Designing a minibinder against an anti-sigma B factor antagonist

The target is the anti-sigma B factor antagonist from Catenuloplanes: MPTTRILTRDGPACLEAVGEFDRDNHHEIAAAVRHAISRGHPHITLDLRGVTYLDASAVRTLMACRYLALAHGGGLRVLHANGVVAFVLDATGAGAALSWNG

The starting binder is: MSKEEIEKMAREIIGNLILLAQLIKKVREYFEEIVETGNETEEKLNKVVSEVENIILLAKRTKKSIKEYKEAANS

Every effect on binding described here is estimated from computed structures, and none has been tested by experiment.

1. G15K, in the binder's first helix, is likely a large setback. The glycine only grazes target A56, whereas the lysine lies against target R60 and brings two positive charges together. The salt bridge from binder E12 to target R23 also disappears. Repulsion is a plausible cause, perhaps along with crowding where there was no side chain before. The starting design remains the parent, the design on which the next change is made.

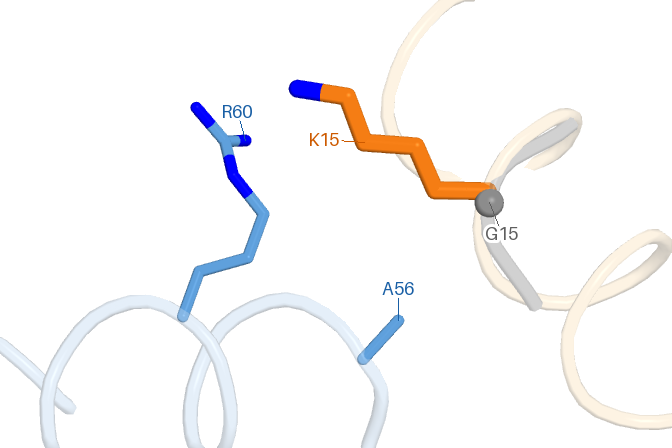
G15K beside target A56 and R60, with the old side chain in gray, the new one in orange and target residues in blue. The close-ups each come from a single predicted structure, whose polar contacts are dashed; the text follows the consensus of the predictions, so the two can differ.

2. When E51Q is introduced into the parent's second helix, predicted binding to the target improves. Glutamate and glutamine both rest against target F87, so the contacts alone don't explain the gain. The two are nearly the same shape, and one reading is that a neutral amide is easier than a negative charge to shield from water beside an aromatic ring. We carry Q51 forward.

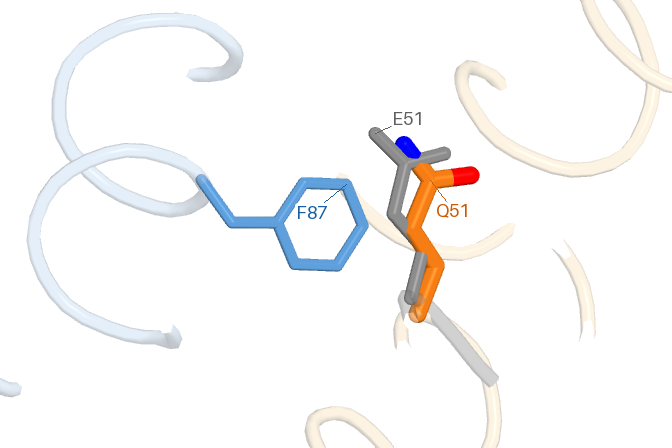
E51Q beside target F87.

3. Against the parent, E12Y/R61A is predicted to make a poorer binder. On the first helix, the tyrosine stays against target R23 and adds a hydrogen bond to target D55, but gives up the glutamate's salt bridge with that arginine. On the second, alanine cannot replace the salt bridge from binder R61 to target E20, and it hardly reaches target Y53. Elsewhere, binder N16 lets go of target D55 and binder L19 of target V88, while binder Q22 and K26 pick up target T92 and D90, respectively. The new contacts apparently don't cover the losses, though this step can't divide the blame between the changes. Neither is kept.

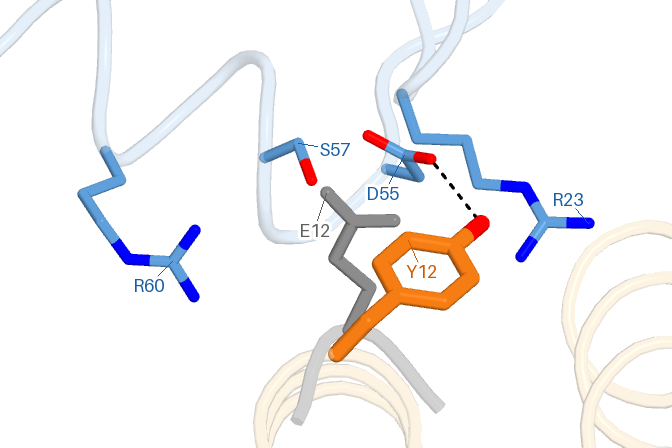
E12Y with target R23, D55, S57 and R60.

4. N16Y, in the first helix, is likely a major setback. In the parent, the asparagine sits against target D55 and hydrogen-bonds both to that residue and to the backbone of target A56. With tyrosine, the binder can't be placed reliably on the target, so we have no new contacts to read. Presumably a small amide fits this polar spot, and a bulky ring can't reproduce its hydrogen bonds in the same space. N16 stays.

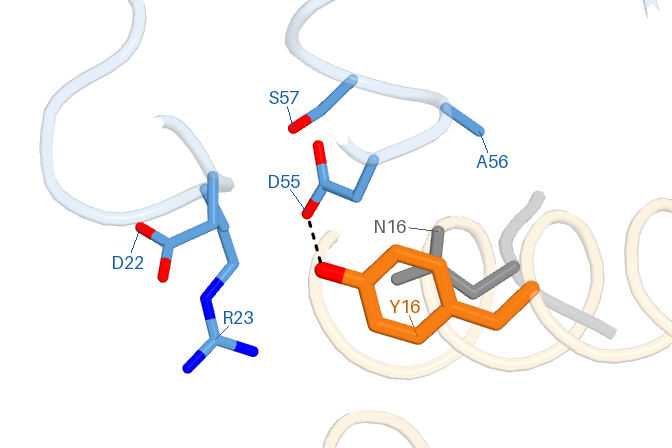
N16Y with target D22, R23, D55, A56 and S57.

5. When L19D/L23I goes into the parent's first helix, modelled binding is greatly weakened. Binder L19 normally lies across target D55, A56 and V88, and binder L23, a turn along, meets target F87 and V88. The variant has no dependable bound arrangement. Aspartate would put a negative charge on a partly nonpolar surface next to target D55, and isoleucine branches closer to the backbone than leucine does, which could spoil the fit. Either or both may matter, and we keep the two leucines.

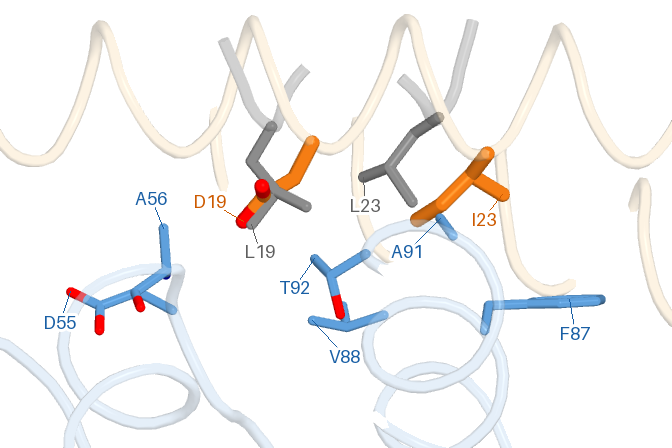
L19D/L23I with target D55, A56, F87, V88, A91 and T92.

6. Compared with the parent, E12S/L58M is predicted to give a better binder. Serine on the first helix still touches target R23, but the salt bridge is gone, as is the one from binder E68 to the same arginine. On the second helix, the leucine contacts target Y53 and D55, while the methionine contacts target Y53 and V88. Its flexible chain may settle more comfortably on that nonpolar surface, although we can't credit either change alone. Evidently a design can advance while losing salt bridges to target R23. Both changes pass into the new parent.

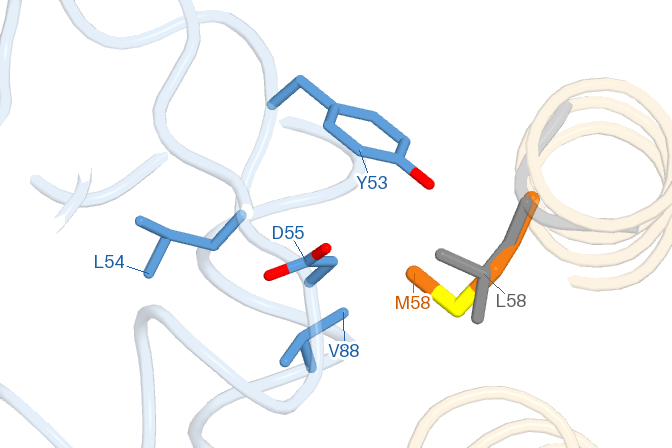
L58M with target Y53, L54, D55 and V88.

7. K64A, in the second helix, is likely a wash. Neither the lysine nor the alanine makes lasting contact with the target. Binder E68 regains its salt bridge with target R23, possibly because it no longer has a competing positive partner one turn away on its own helix. That brings no clear benefit, which again suggests that this bridge counts for little. The parent keeps K64.

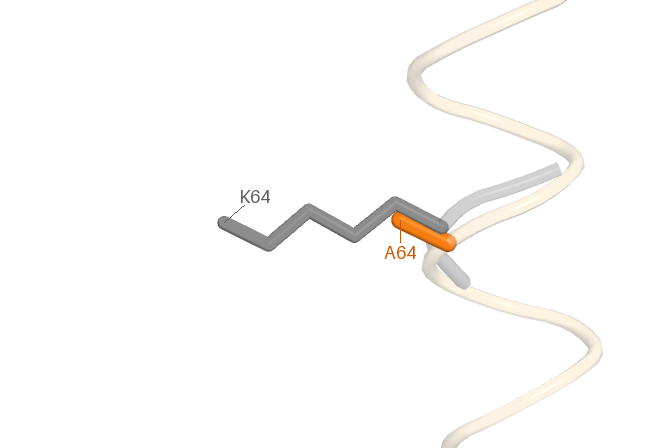
K64A, with no target residue near enough to be drawn.

8. When S65D is made in the parent's second helix, predicted binding is essentially unchanged. The serine has no consistent partner on the target, and the aspartate only brushes target R23. Once more, the bridge from binder E68 to that arginine returns. An acid near an arginine looks attractive, but charges at the edge of an interface are often well served by water already, which may be why nothing is gained. We stay with S65.

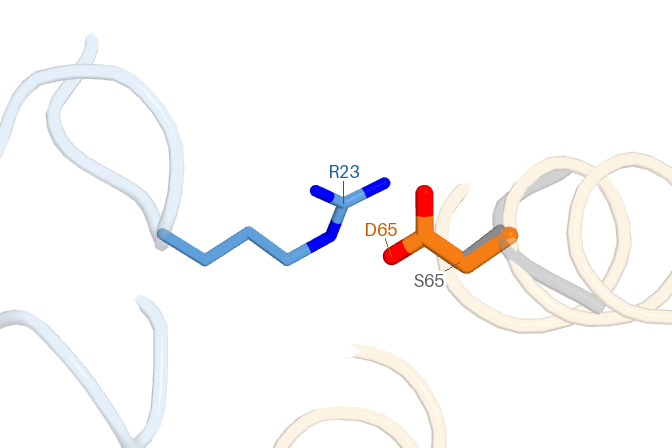
S65D near target R23.

9. Against the parent, L19S is expected to leave a far poorer binder. This first-helix leucine spans target D55, A56 and V88, and with serine in its place no trustworthy model of the complex emerges. Unlike step 5, this one leaves binder L23 alone and adds no charge. Losing the leucine's nonpolar bulk, and perhaps its strong preference for a helix, therefore seems enough to undo the modelled interface. L19 is retained.

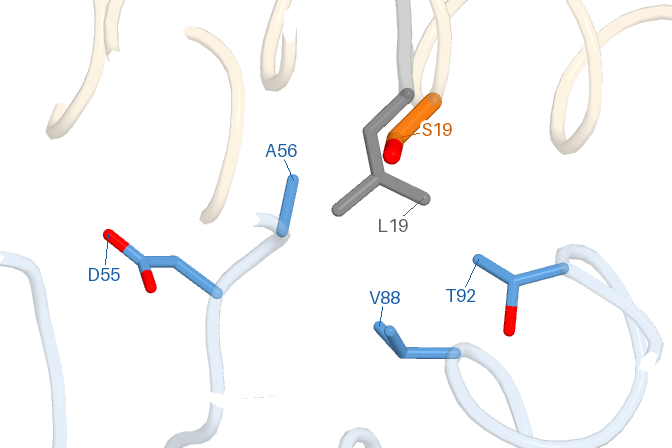
L19S with target D55, A56, V88 and T92.

10. S12E/N16D, both in the first helix, is likely a setback. The glutamate restores the original salt bridge with target R23. The aspartate keeps the hydrogen bond to the backbone of target A56, but where asparagine hydrogen-bonded to target D55, two negative charges now face each other. That repulsion is the natural suspect, since the side chain hardly differs in size. Still, the return of glutamate also reverses part of step 6 and could contribute. Both changes are dropped.

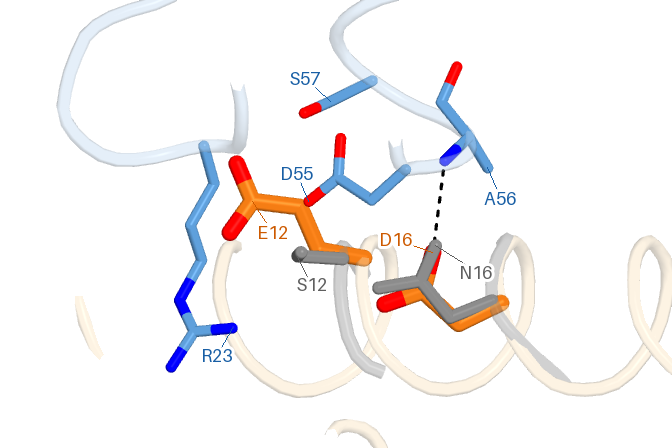
S12E/N16D with target R23, D55, A56 and S57.

11. When L57P is introduced into the second helix, computed binding is weaker than the parent's. The leucine leans on target Y53, while the proline has no stable contact with the target, and binder N54 slips away from target F87 as well. Proline lacks the backbone hydrogen that a helix needs for its regular bonding, so a local distortion could account for both losses. We keep L57.

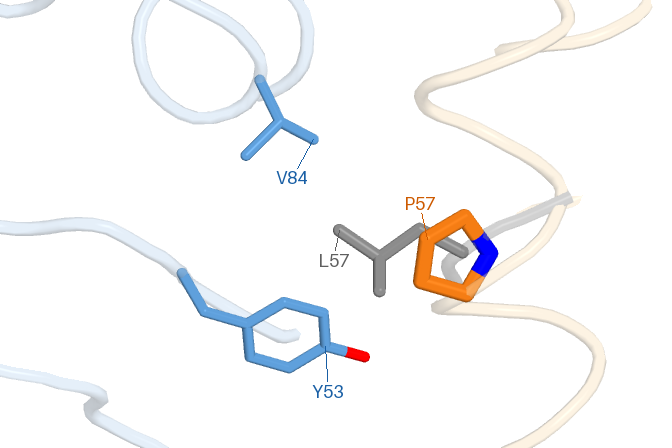
L57P with target Y53 and V84.

12. Relative to the parent, Q22L is predicted to leave binding about where it was. The glutamine, on the first helix, just skims target A91 and T92, and the leucine makes fuller contact with both. A nonpolar side chain suits their methyl groups, but these small residues may offer too little surface for the closer fit to matter. Q22 remains.

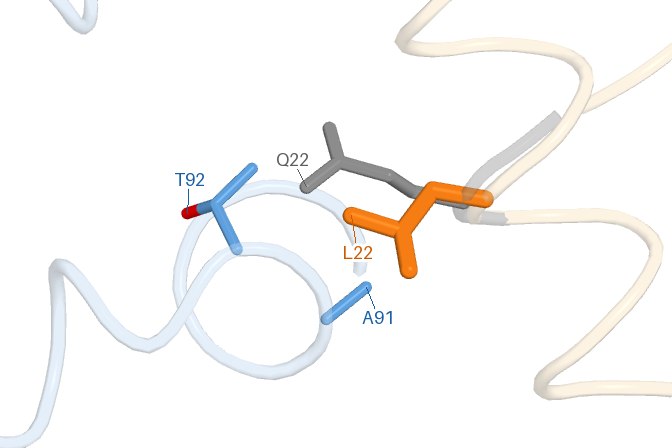
Q22L beside target A91 and T92.

13. N54F, in the second helix, is likely an improvement. The asparagine touches target V84 and F87. The phenylalanine keeps both and extends to target Y53 and V88, so that one ring spans a patch of aromatic and aliphatic side chains. The first helix gains too, with binder Q22 and L23 settling against target A91 and binder K26 against target D90. The probable explanation is that a large nonpolar group covers this patch better than a small polar amide and helps seat both helices. F54 joins the parent.

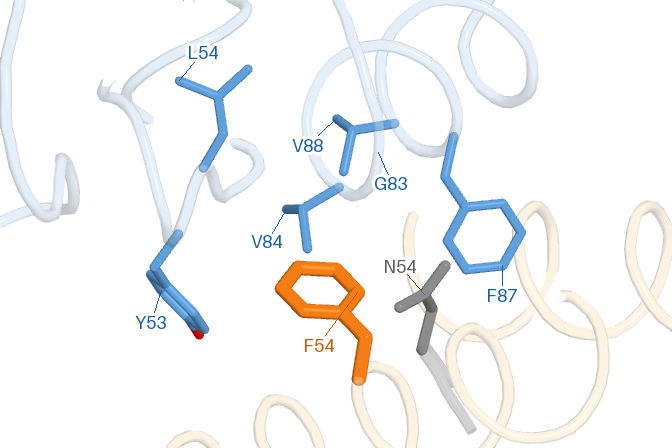
N54F with target Y53, L54, G83, V84, F87 and V88.

14. With L23Y/I55L in the parent, one change in each helix, predicted binding falls sharply. The tyrosine still meets target F87 and V88 but loses the old contact with target A91. At binder position 55, isoleucine rests on target F87, whereas leucine finds no steady partner. Binder F54 also comes off target F87, and binder N16 loses its hydrogen bond to target D55. Meanwhile binder K26 moves from target D90 to F87, and binder L19 picks up target T92. Such widespread shifts suggest that the close fit around target F87 is disturbed, though we can't say which change is responsible. Neither goes forward.

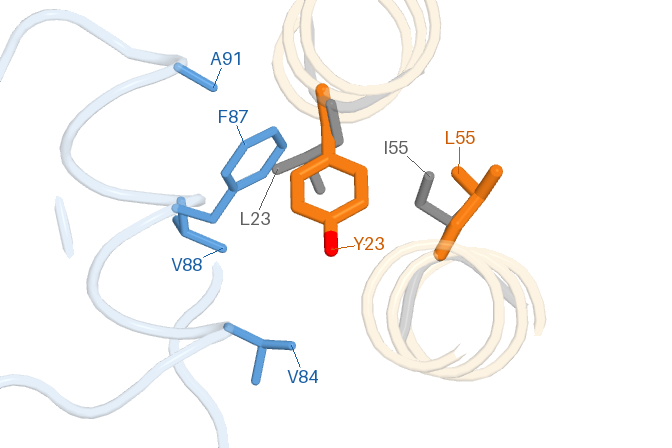
L23Y/I55L with target V84, F87, V88 and A91.

15. Against the parent, Q51K is predicted to bind about equally well. Lysine, like glutamine, lies against target F87 from the second helix, probably using the nonpolar stretch of its side chain. This refines our reading of step 2. A positive charge is tolerated here, so glutamate's drawback may be specifically its negative charge. The parent keeps Q51.

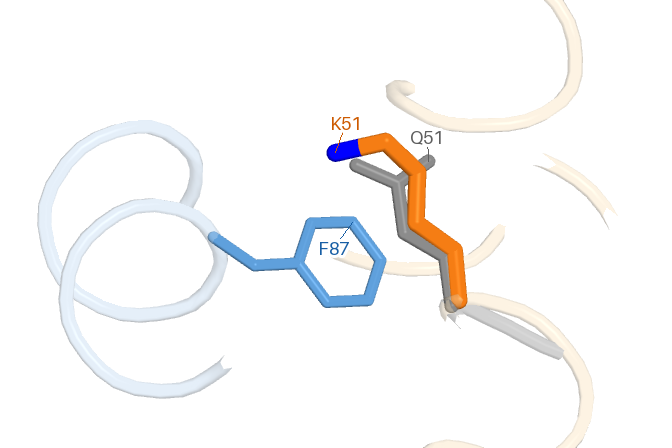
Q51K beside target F87.

16. R61M, in the second helix, is likely a step backward. Methionine preserves the arginine's contact with target Y53 but cannot form its salt bridge with target E20. Because this change comes alone and the packing survives, it points to the charge pair as the useful feature. That fits step 3, where the same bridge is lost. R61 stays.

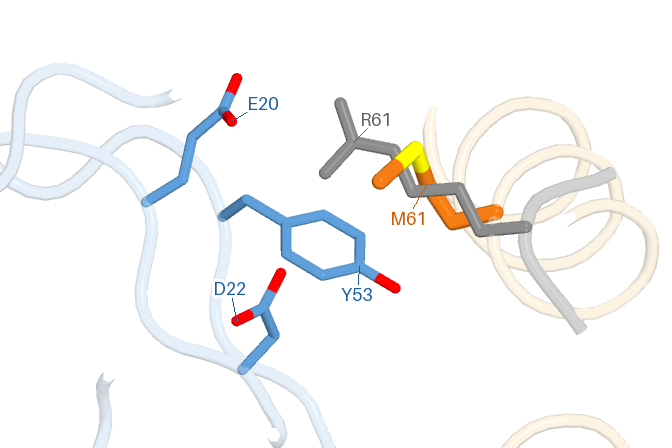
R61M with target E20, D22 and Y53.

17. When S12N/M58L is introduced into the parent, modelled binding is much the same. On the first helix, asparagine maintains the serine's contact with target R23 and adds a hydrogen bond to target S57. On the second, the methionine, which in this parent lies against target Y53 and D55, gives way to a leucine that scarcely reaches either. A small gain may offset a small loss, or neither may matter much. The parent stands.

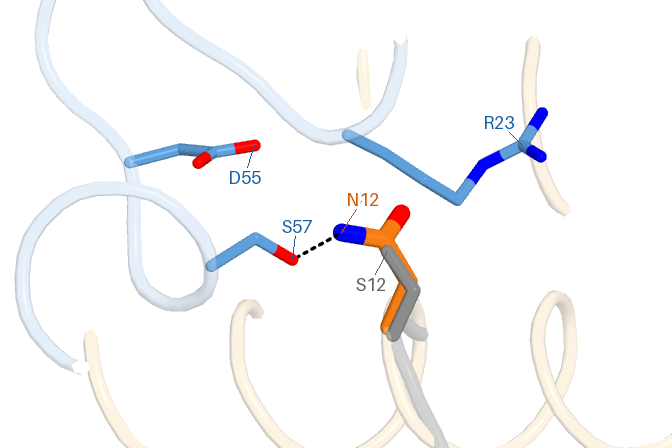
S12N with target R23, D55 and S57.

The best design overall comes from step 13. It carries E12S/E51Q/N54F/L58M, has a confidently modelled interface, and is predicted to bind far better than the start. Its sequence is: MSKEEIEKMARSIIGNLILLAQLIKKVREYFEEIVETGNETEEKLNKVVSQVEFIILMAKRTKKSIKEYKEAANS

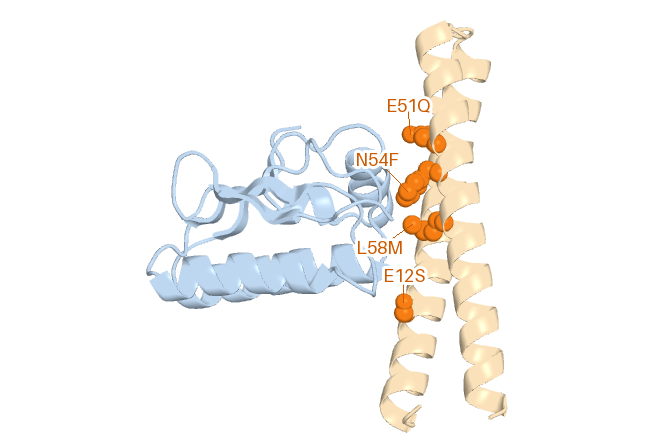
The whole final complex, with the target in pale blue, the binder in pale orange and the side chains that differ from the start as orange spheres.

So what does this target want? The predictions favor nonpolar cover for target Y53, V84, F87 and V88, supplied by both binder helices. The clearest cases are leucine at binder position 19 and phenylalanine at 54. Binder L23, V27, I55, L57 and M58 complete that surface, though their individual worth is less certain. Beside target F87, binder position 51 does better with glutamine than with glutamate, and accepts lysine too.

The predictions also favor two polar anchors: a small neutral amide at binder position 16, bonding to target D55 and the backbone of target A56, and arginine at binder position 61, pairing with target E20. Small polar residues are acceptable at binder position 12. Salt bridges to target R23 appear dispensable, and the changes tried at binder positions 22, 64 and 65 make little difference.

The models argue against a lysine next to target R60, an acid facing target D55, a small polar residue at binder position 19, a bulky ring at 16, and proline within the second helix. They also suggest caution in reshaping binder positions 23 and 55 together, where the side chains already fit around target F87.